Biochemist: The target is a TonB C-terminal domain-containing protein from Burkholderiaceae: MLATKTISFNELKQLDCQIPQPVYPRKSKRLDQEGVVVLKVTIGANGHVVAAAVSKSSGFPLLDAAAVDALRVGQCHPYVDGGLPRQVQALQAIAFRLND

The starting minibinder is: SEEERKRELRETIKRVGKRLFGSPGPKAFDEEWLRSLSLEELEQLAGQLSQMEYLAKNDPEAFRRQFPNVIQ

Predicted complex (target, then binder):
């Protein structure tokens, strides 16, 4: 019934989402591929992530896929608007960096 | 104005993103993509990056707990 709401960062923090750490692909490490992918994450009314789509590619498909795979299984507290749980969306940046 | 606020947010995102992630890979937060974002999306992303920067500088353990999505 209600349209999907883009929530603020403070609202996203309050959902206390549990997202597994993305797996840095072995091939990407071997090729020194690094980057930032930004995903649009849709959190269903029950708090489960129902969609994760690339909004800004890292430039490397393996990194993008690793980020999508991690976010797709995320779980959050439901966002409640006026006593009713509601589907929401937010952007999530995921960085793949090779450091010492 | 809304357009002025969007411009300010785009500059903030570029500045903070560069400090957090440097320039690994092709481009981080390029202007063309940032112009495609709504005001609400820009505000959300700027808040996210600013909190990341604050924690990375002042409380690295809290950073790792709250932003496990920065991968090494």
């Amino acid at each position: 019934m209600l349209a999907t709401k883009t929530i603020s960062f403070n609202e996203l923090k309050q959902l206390d989402c549990q997202i597994p750490q993305p797996v840095y692909p072995r091939k990407s490490k071997r090729l020194d591929q690094e980057g930032v992918v930004v995903l649009k994450v849709t959190i269903g009314a029950n708090g489960h992530v129902v969609a994760a789509a690339v909004s800004k590619s890292s430039g490397f498909p393996l990194l993008d896929a690793a980020a999508v795979d991690a976010l797709r299984v995320g779980q959050c507290h439901p966002y409640v608007d006026g006593g009713l749980p509601r589907q929401v969306q937010a952007l999530q940046a995921i960085a793949f960096r090779l450091n010492d | 104005s809304e357009e002025e606020r969007k411009r300010e947010l785009r500059e903030t995102i570029k500045r903070v993103g560069k400090r957090l992630f440097g320039s690994p890979g092709p481009k981080a937060f390029d202007e063309e993509w940032l112009r495609s974002l709504s005001l609400e999306e820009l505000e959300q992303l700027a808040g996210q990056l600013s909190q990341m920067e604050y924690l990375a500088k002042n409380d690295p353990e809290a950073f790792r707990r709250q932003f496990p999505n920065v991968i090494q």

Structural biologist: Every structure and every effect on binding here is a computed prediction, not a measurement.

Biochemist: What do p.Gln51Met, p.Asn69Phe and p.Ile71Ala do to the binder? On the target, the glutamine touches Phe9, the asparagine Ile94, and the isoleucine Gln21, Pro22, Tyr24 and Phe96.

Structural biologist: Predicted binding is about the same, so the starting design stays. Met51 keeps its contact and Phe69 reaches target Ile19, Pro22 and Ile94, but Ala71 loses the packing and its backbone hydrogen bonds to target Ala95 and Arg97. Gain and loss may cancel.

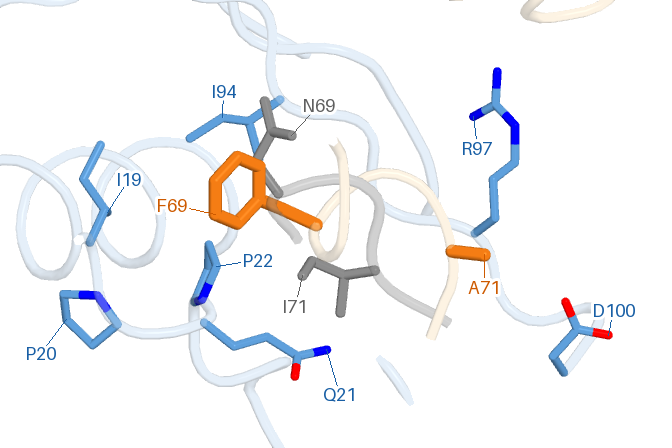
Substitutions p.Asn69Phe and p.Ile71Ala, old side chains gray and new orange, with target residues including Ile19, Pro22 and Ile94 in blue. Dashes in these pictures mark polar contacts in a single prediction; the text goes by what most predictions agree on, which may be fewer bonds.

Biochemist: What about p.Phe21Leu with p.Asn69Ala? The first-helix phenylalanine rests on target Val36 and Ala95, the asparagine on Ile94.

Structural biologist: The pair is predicted to diminish binding and is dropped. Leu21 touches target Gly35 and Val36, while Ala69 touches Ala95 and forms a backbone hydrogen bond to Gln21. The smaller side chains probably cover less hydrophobic surface.

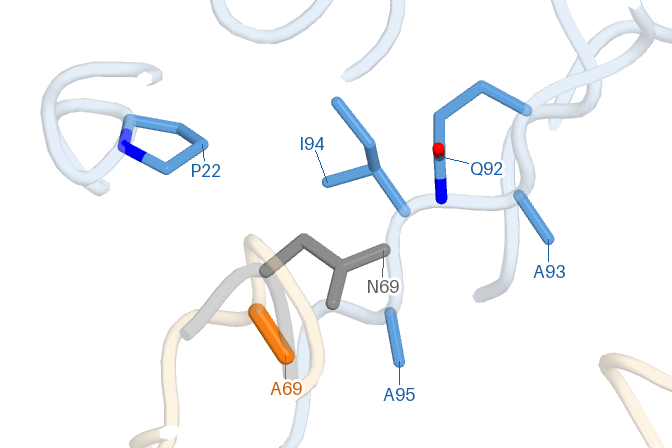
Substitution p.Asn69Ala near target Pro22, Ile94 and Ala95.

Biochemist: Next come p.Phe21Glu, p.Met52Tyr and p.Ile71Lys, replacing two packed side chains and a methionine that grazes target Gln92 and Ala93.

Structural biologist: Predicted binding diminishes sharply, so none is kept. The binder shifts, Glu21 approaches target Glu34, and Tyr52 and Lys71 hardly reach the target. Charge repulsion and lost hydrophobic packing could both contribute.

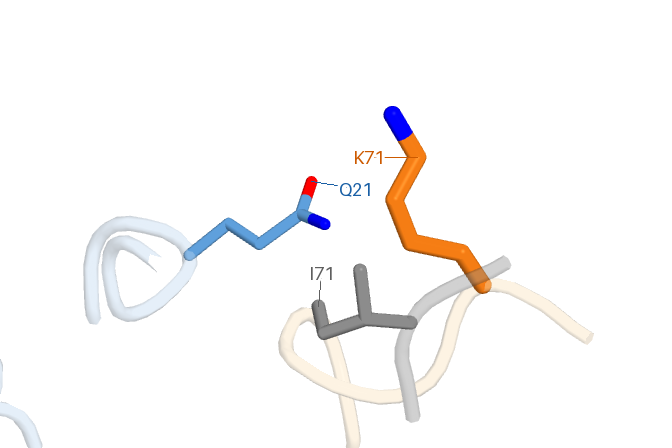
Substitution p.Ile71Lys beside target Gln21.

Biochemist: And p.Phe21Arg, p.Leu37Ile and p.Glu41Gly? Besides the ring on target Val36, these replace two residues on target Leu91, the glutamate also pairing with Lys40.

Structural biologist: They are predicted to diminish binding greatly and are discarded. All three new residues make only glancing contact, and the salt bridge disappears. Glycine may also loosen the fourth helix, but the effects cannot be separated.

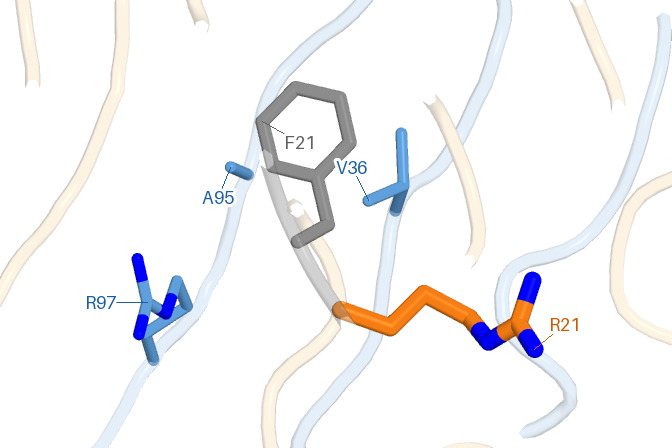
Substitution p.Phe21Arg with target Val36, Ala95 and Arg97.

Biochemist: How do p.Leu20Val, p.Gly47Pro and p.Gln48Lys fare? Leu20's backbone bonds to target Arg97, and Gly47 skims target Phe9. Gln48 lies against target Phe9 and Gln92, hydrogen-bonding to Gln92 and the Leu91 and Ala93 backbone.

Structural biologist: Expected binding diminishes steeply, and the set is dropped. The binder cannot be placed reliably, so its new contacts are unknown. Proline plausibly disrupts the fourth helix, and lysine cannot both donate and accept side-chain hydrogen bonds as glutamine does.

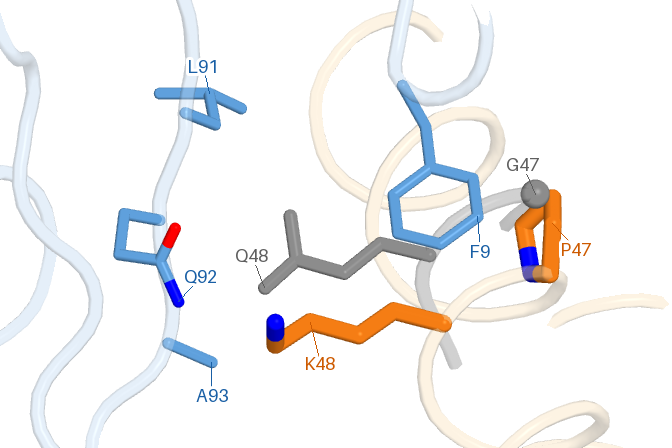
Substitutions p.Gln48Lys and p.Gly47Pro with target Phe9, Leu91, Gln92 and Ala93.

Biochemist: What of p.Gln66Glu, at a fifth-helix position without lasting target contact?

Structural biologist: Predicted binding is essentially unchanged, and the starting design stands. Glutamate finds no steady partner either, which may be why.

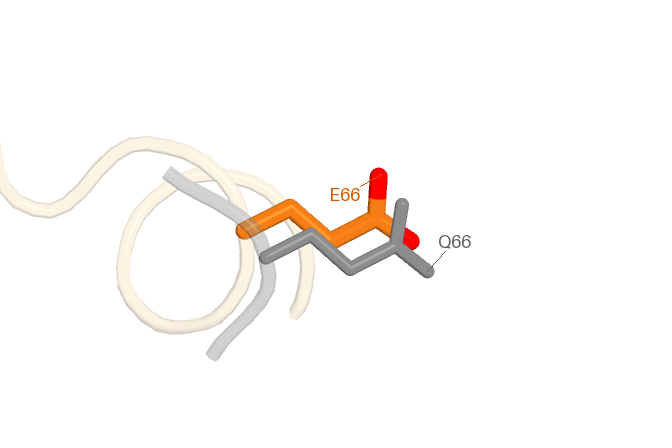
Substitution p.Gln66Glu, with no target residue close enough to draw.

Biochemist: And p.Glu8Val? That first-helix glutamate also sits off the interface.

Structural biologist: This is predicted to boost binding and becomes the best design so far, the base for the next round. Val8 makes no steady target contact, so the contacts don't explain the gain.

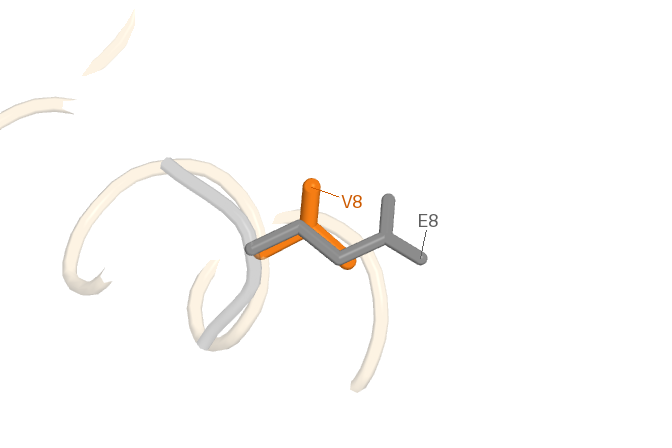
Substitution p.Glu8Val, with no target residue in view.

Biochemist: What happens with p.Leu37Gln, where a loop leucine leans on target Leu91?

Structural biologist: Binding is predicted to diminish, so leucine stays. Gln37 only brushes target Ser55 and Leu91; a polar amide probably suits that hydrophobic contact poorly.

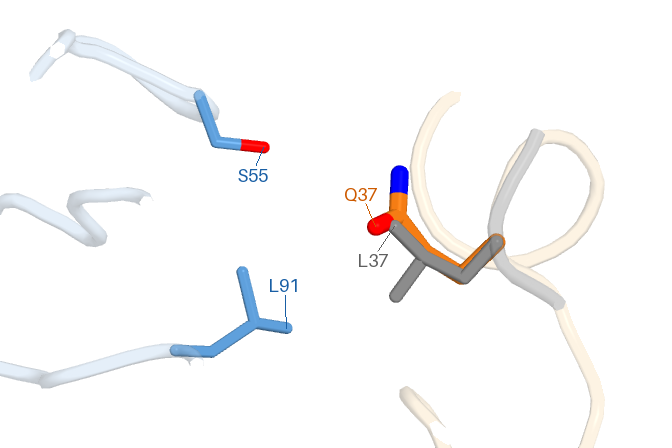
Substitution p.Leu37Gln beside target Ser55 and Leu91.

Biochemist: The next round pairs p.Gly25Leu with p.Phe67Leu. The second-helix glycine grazes target Val36, and the loop phenylalanine meets target Phe9.

Structural biologist: Greatly diminished binding is the prediction, and neither is retained. Both leucines lack steady target contact, and the binder shifts, losing its salt bridge to target Lys56. Lost aromatic packing or new bulk at position 25 could be responsible.

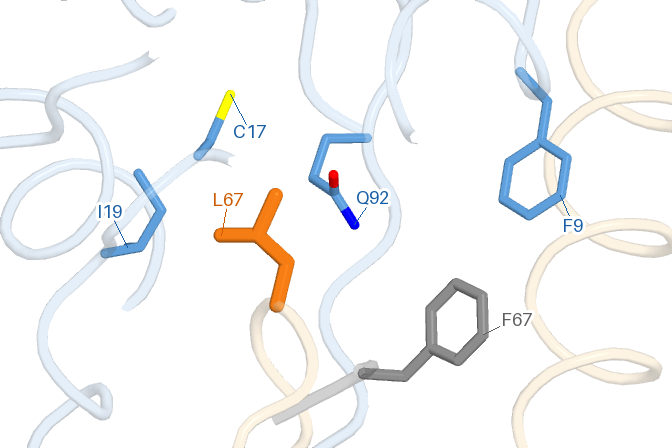
Substitution p.Phe67Leu with target Phe9, Cys17, Ile19 and Gln92.

Biochemist: How about p.Val70Thr? This valine in the binder's tail lightly touches target Ala95.

Structural biologist: It is predicted to diminish binding, so valine remains. Thr70 actually packs against target Ala95, so lost contact is not the explanation. Partly burying a hydroxyl may be costly.

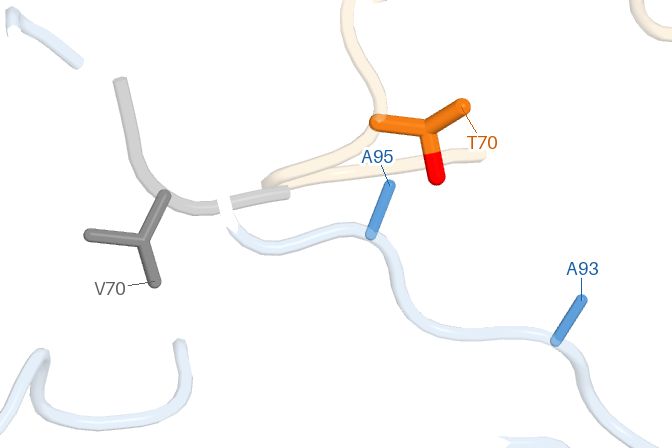
Substitution p.Val70Thr near target Ala93 and Ala95.

Biochemist: And p.Phe21Ile with p.Leu45Met? The ring covers target Val36 and Ala95, the fourth-helix leucine Leu91.

Structural biologist: Together they diminish predicted binding and are set aside. Met45 adds target Val38, but Ile21 holds only Val36. As with leucine at 21, the missing reach to target Ala95 may matter, though methionine could contribute.

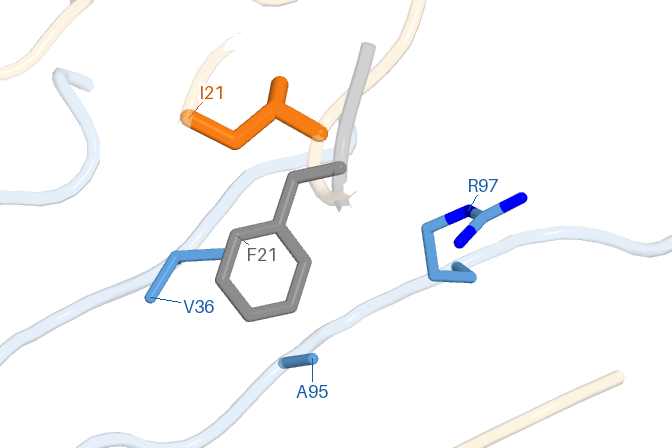
Substitution p.Phe21Ile with target Val36, Ala95 and Arg97.

Biochemist: What does p.Asp30Thr do? This loop aspartate forms a salt bridge with target Lys56.

Structural biologist: On its own, it is predicted to diminish binding severely, so aspartate stays. Thr30 has no steady partner, the binder shifts, and its Trp33 loses hydrogen bonds to target Ser55. The charge pair likely anchors this region.

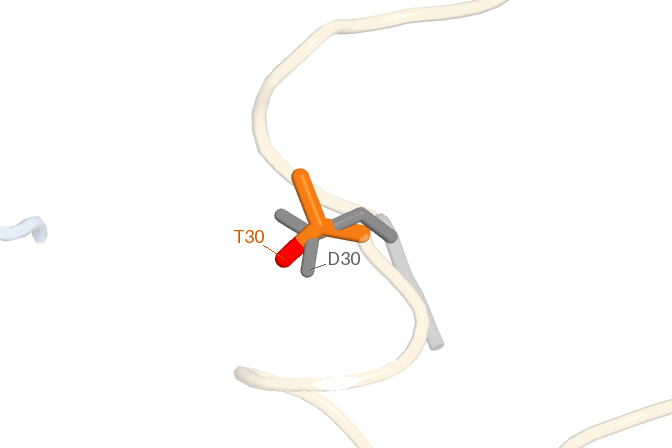
Substitution p.Asp30Thr, with no target residue near enough to show.

Biochemist: Next are p.Gly47Ala and p.Asn69Phe. In the best design so far, the glycine just grazes target Phe9, and the asparagine target Gln21.

Structural biologist: A boost in binding is predicted, and both carry forward. Ala47 settles against target Phe9 and may steady its own helix. Phe69 covers target Ile19, Gln92 and Ile94, with a backbone hydrogen bond to Gln21. Either could help, and the result fits the idea that Ala71 masked a benefit from Phe69 earlier.

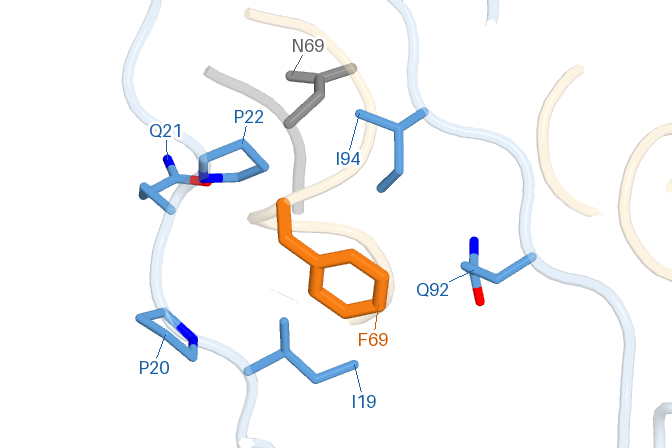
Substitution p.Asn69Phe among target Ile19, Gln21, Gln92 and Ile94.

Biochemist: What about p.Pro24Leu, p.Gln66Glu and p.Ile71Val? The second-helix proline skims target Glu34, the glutamine has no steady partner, and the isoleucine now rests on target Arg97.

Structural biologist: These are predicted to boost binding, and all join the best design so far. Leu24 lies against target Glu34, Gly35 and Arg97. Val71 fits against target Pro22, Tyr24 and Phe96, pairing backbones with Ala95 and Arg97 as isoleucine originally did. Glu66 stays unengaged and was neutral alone, so the other two are likelier contributors.

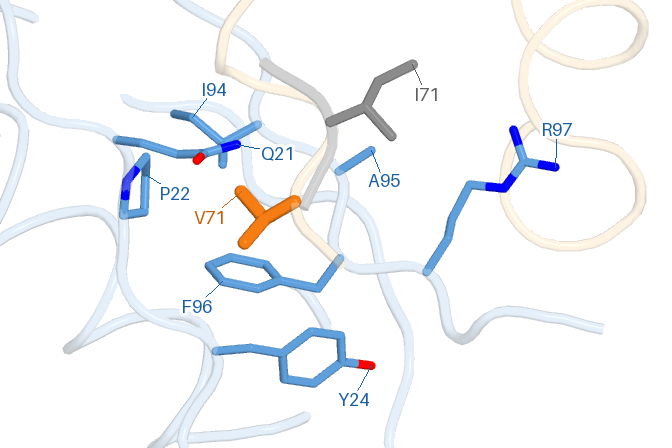
Substitution p.Ile71Val with target Pro22, Tyr24, Phe96 and Arg97.

Biochemist: And p.Leu20Pro, p.Phe21Gln and p.Phe29Tyr? On the target, the leucine's backbone bonds to Arg97, the first ring covers Val36 and Ala95, and the second brushes Val36 and Val38.

Structural biologist: Modelled binding diminishes greatly, so none is adopted. Pro20 and the new glutamine lose steady contact, Tyr29 touches only lightly, and Leu24's packing goes too. Proline may distort the first helix, while glutamine is probably too polar for that patch.

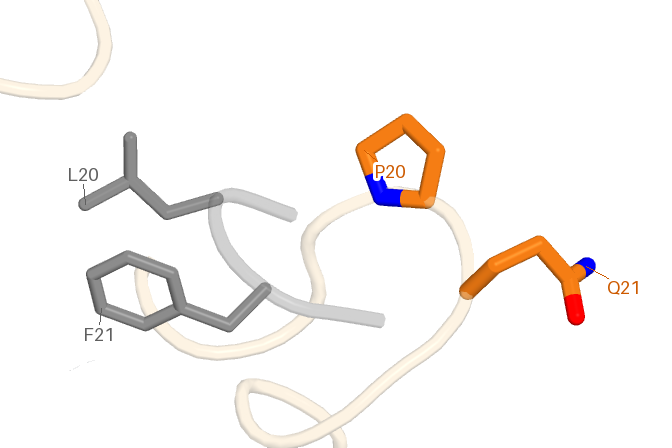
Substitutions p.Phe21Gln and p.Leu20Pro, with no target residue close enough to draw.

Biochemist: How do p.Asp30Phe and p.Ala47Lys fare? The aspartate pairs with target Lys56, and the alanine meets target Phe9.

Structural biologist: They are predicted to diminish binding and are left out. Both new side chains touch the same partners, and Glu66 gains a salt bridge to target Lys13. Losing the charge pair at 30 probably hurts, as with threonine, though Lys47 may share responsibility.

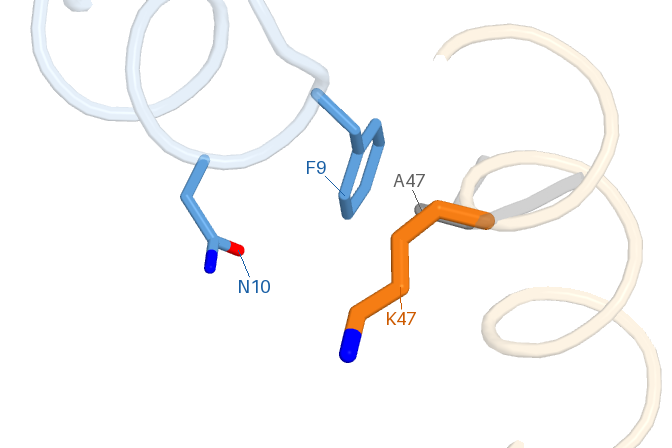
Substitution p.Ala47Lys beside target Phe9 and Asn10.

Biochemist: Which design comes out best overall?

Structural biologist: The one carrying p.Glu8Val, p.Pro24Leu, p.Gly47Ala, p.Gln66Glu, p.Asn69Phe and p.Ile71Val, which together are predicted to boost binding greatly over the start: SEEERKRVLRETIKRVGKRLFGSLGPKAFDEEWLRSLSLEELEQLAAQLSQMEYLAKNDPEAFRREFPFVVQ

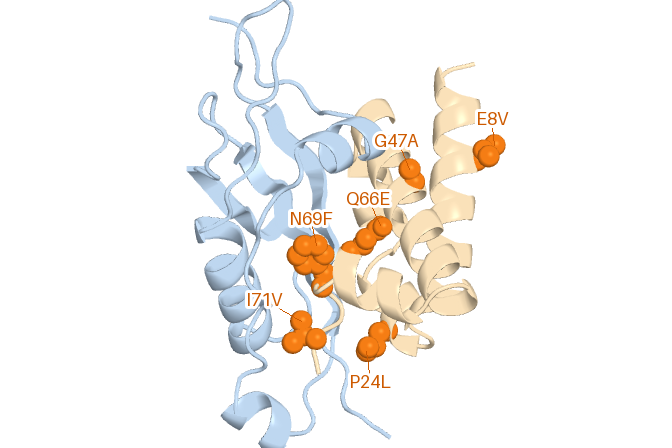
The final complex, target pale blue and binder pale orange, with side chains that differ from the start as orange spheres.

Biochemist: So what does this target want from a binder?

Structural biologist: The predictions favor hydrophobic cover for its exposed strands: binder Phe21 over target Val36 and Ala95, Trp33 over Val38, and Leu37 and Leu45 over Leu91. Binder Leu24 extends that cover, while Ala47 and Phe67 meet target Phe9. In the tail, they favor an aromatic ring at 69 and valines at 70 and 71, with the backbone paired to target Ala95 and Arg97.

Polar anchors appear to set the position, most clearly binder Asp30 with target Lys56. Binder Glu41 pairs with target Lys40, and Gln48 bonds to the target's strand backbone, though neither is changed alone. The predictions argue against removing those anchors, putting polar side chains at 21, 37 or 70, trading the rings at 21 and 67 for aliphatic groups, or placing proline at helical positions 20 and 47. Of these warnings, only those at 30, 37 and 70 rest on single substitutions.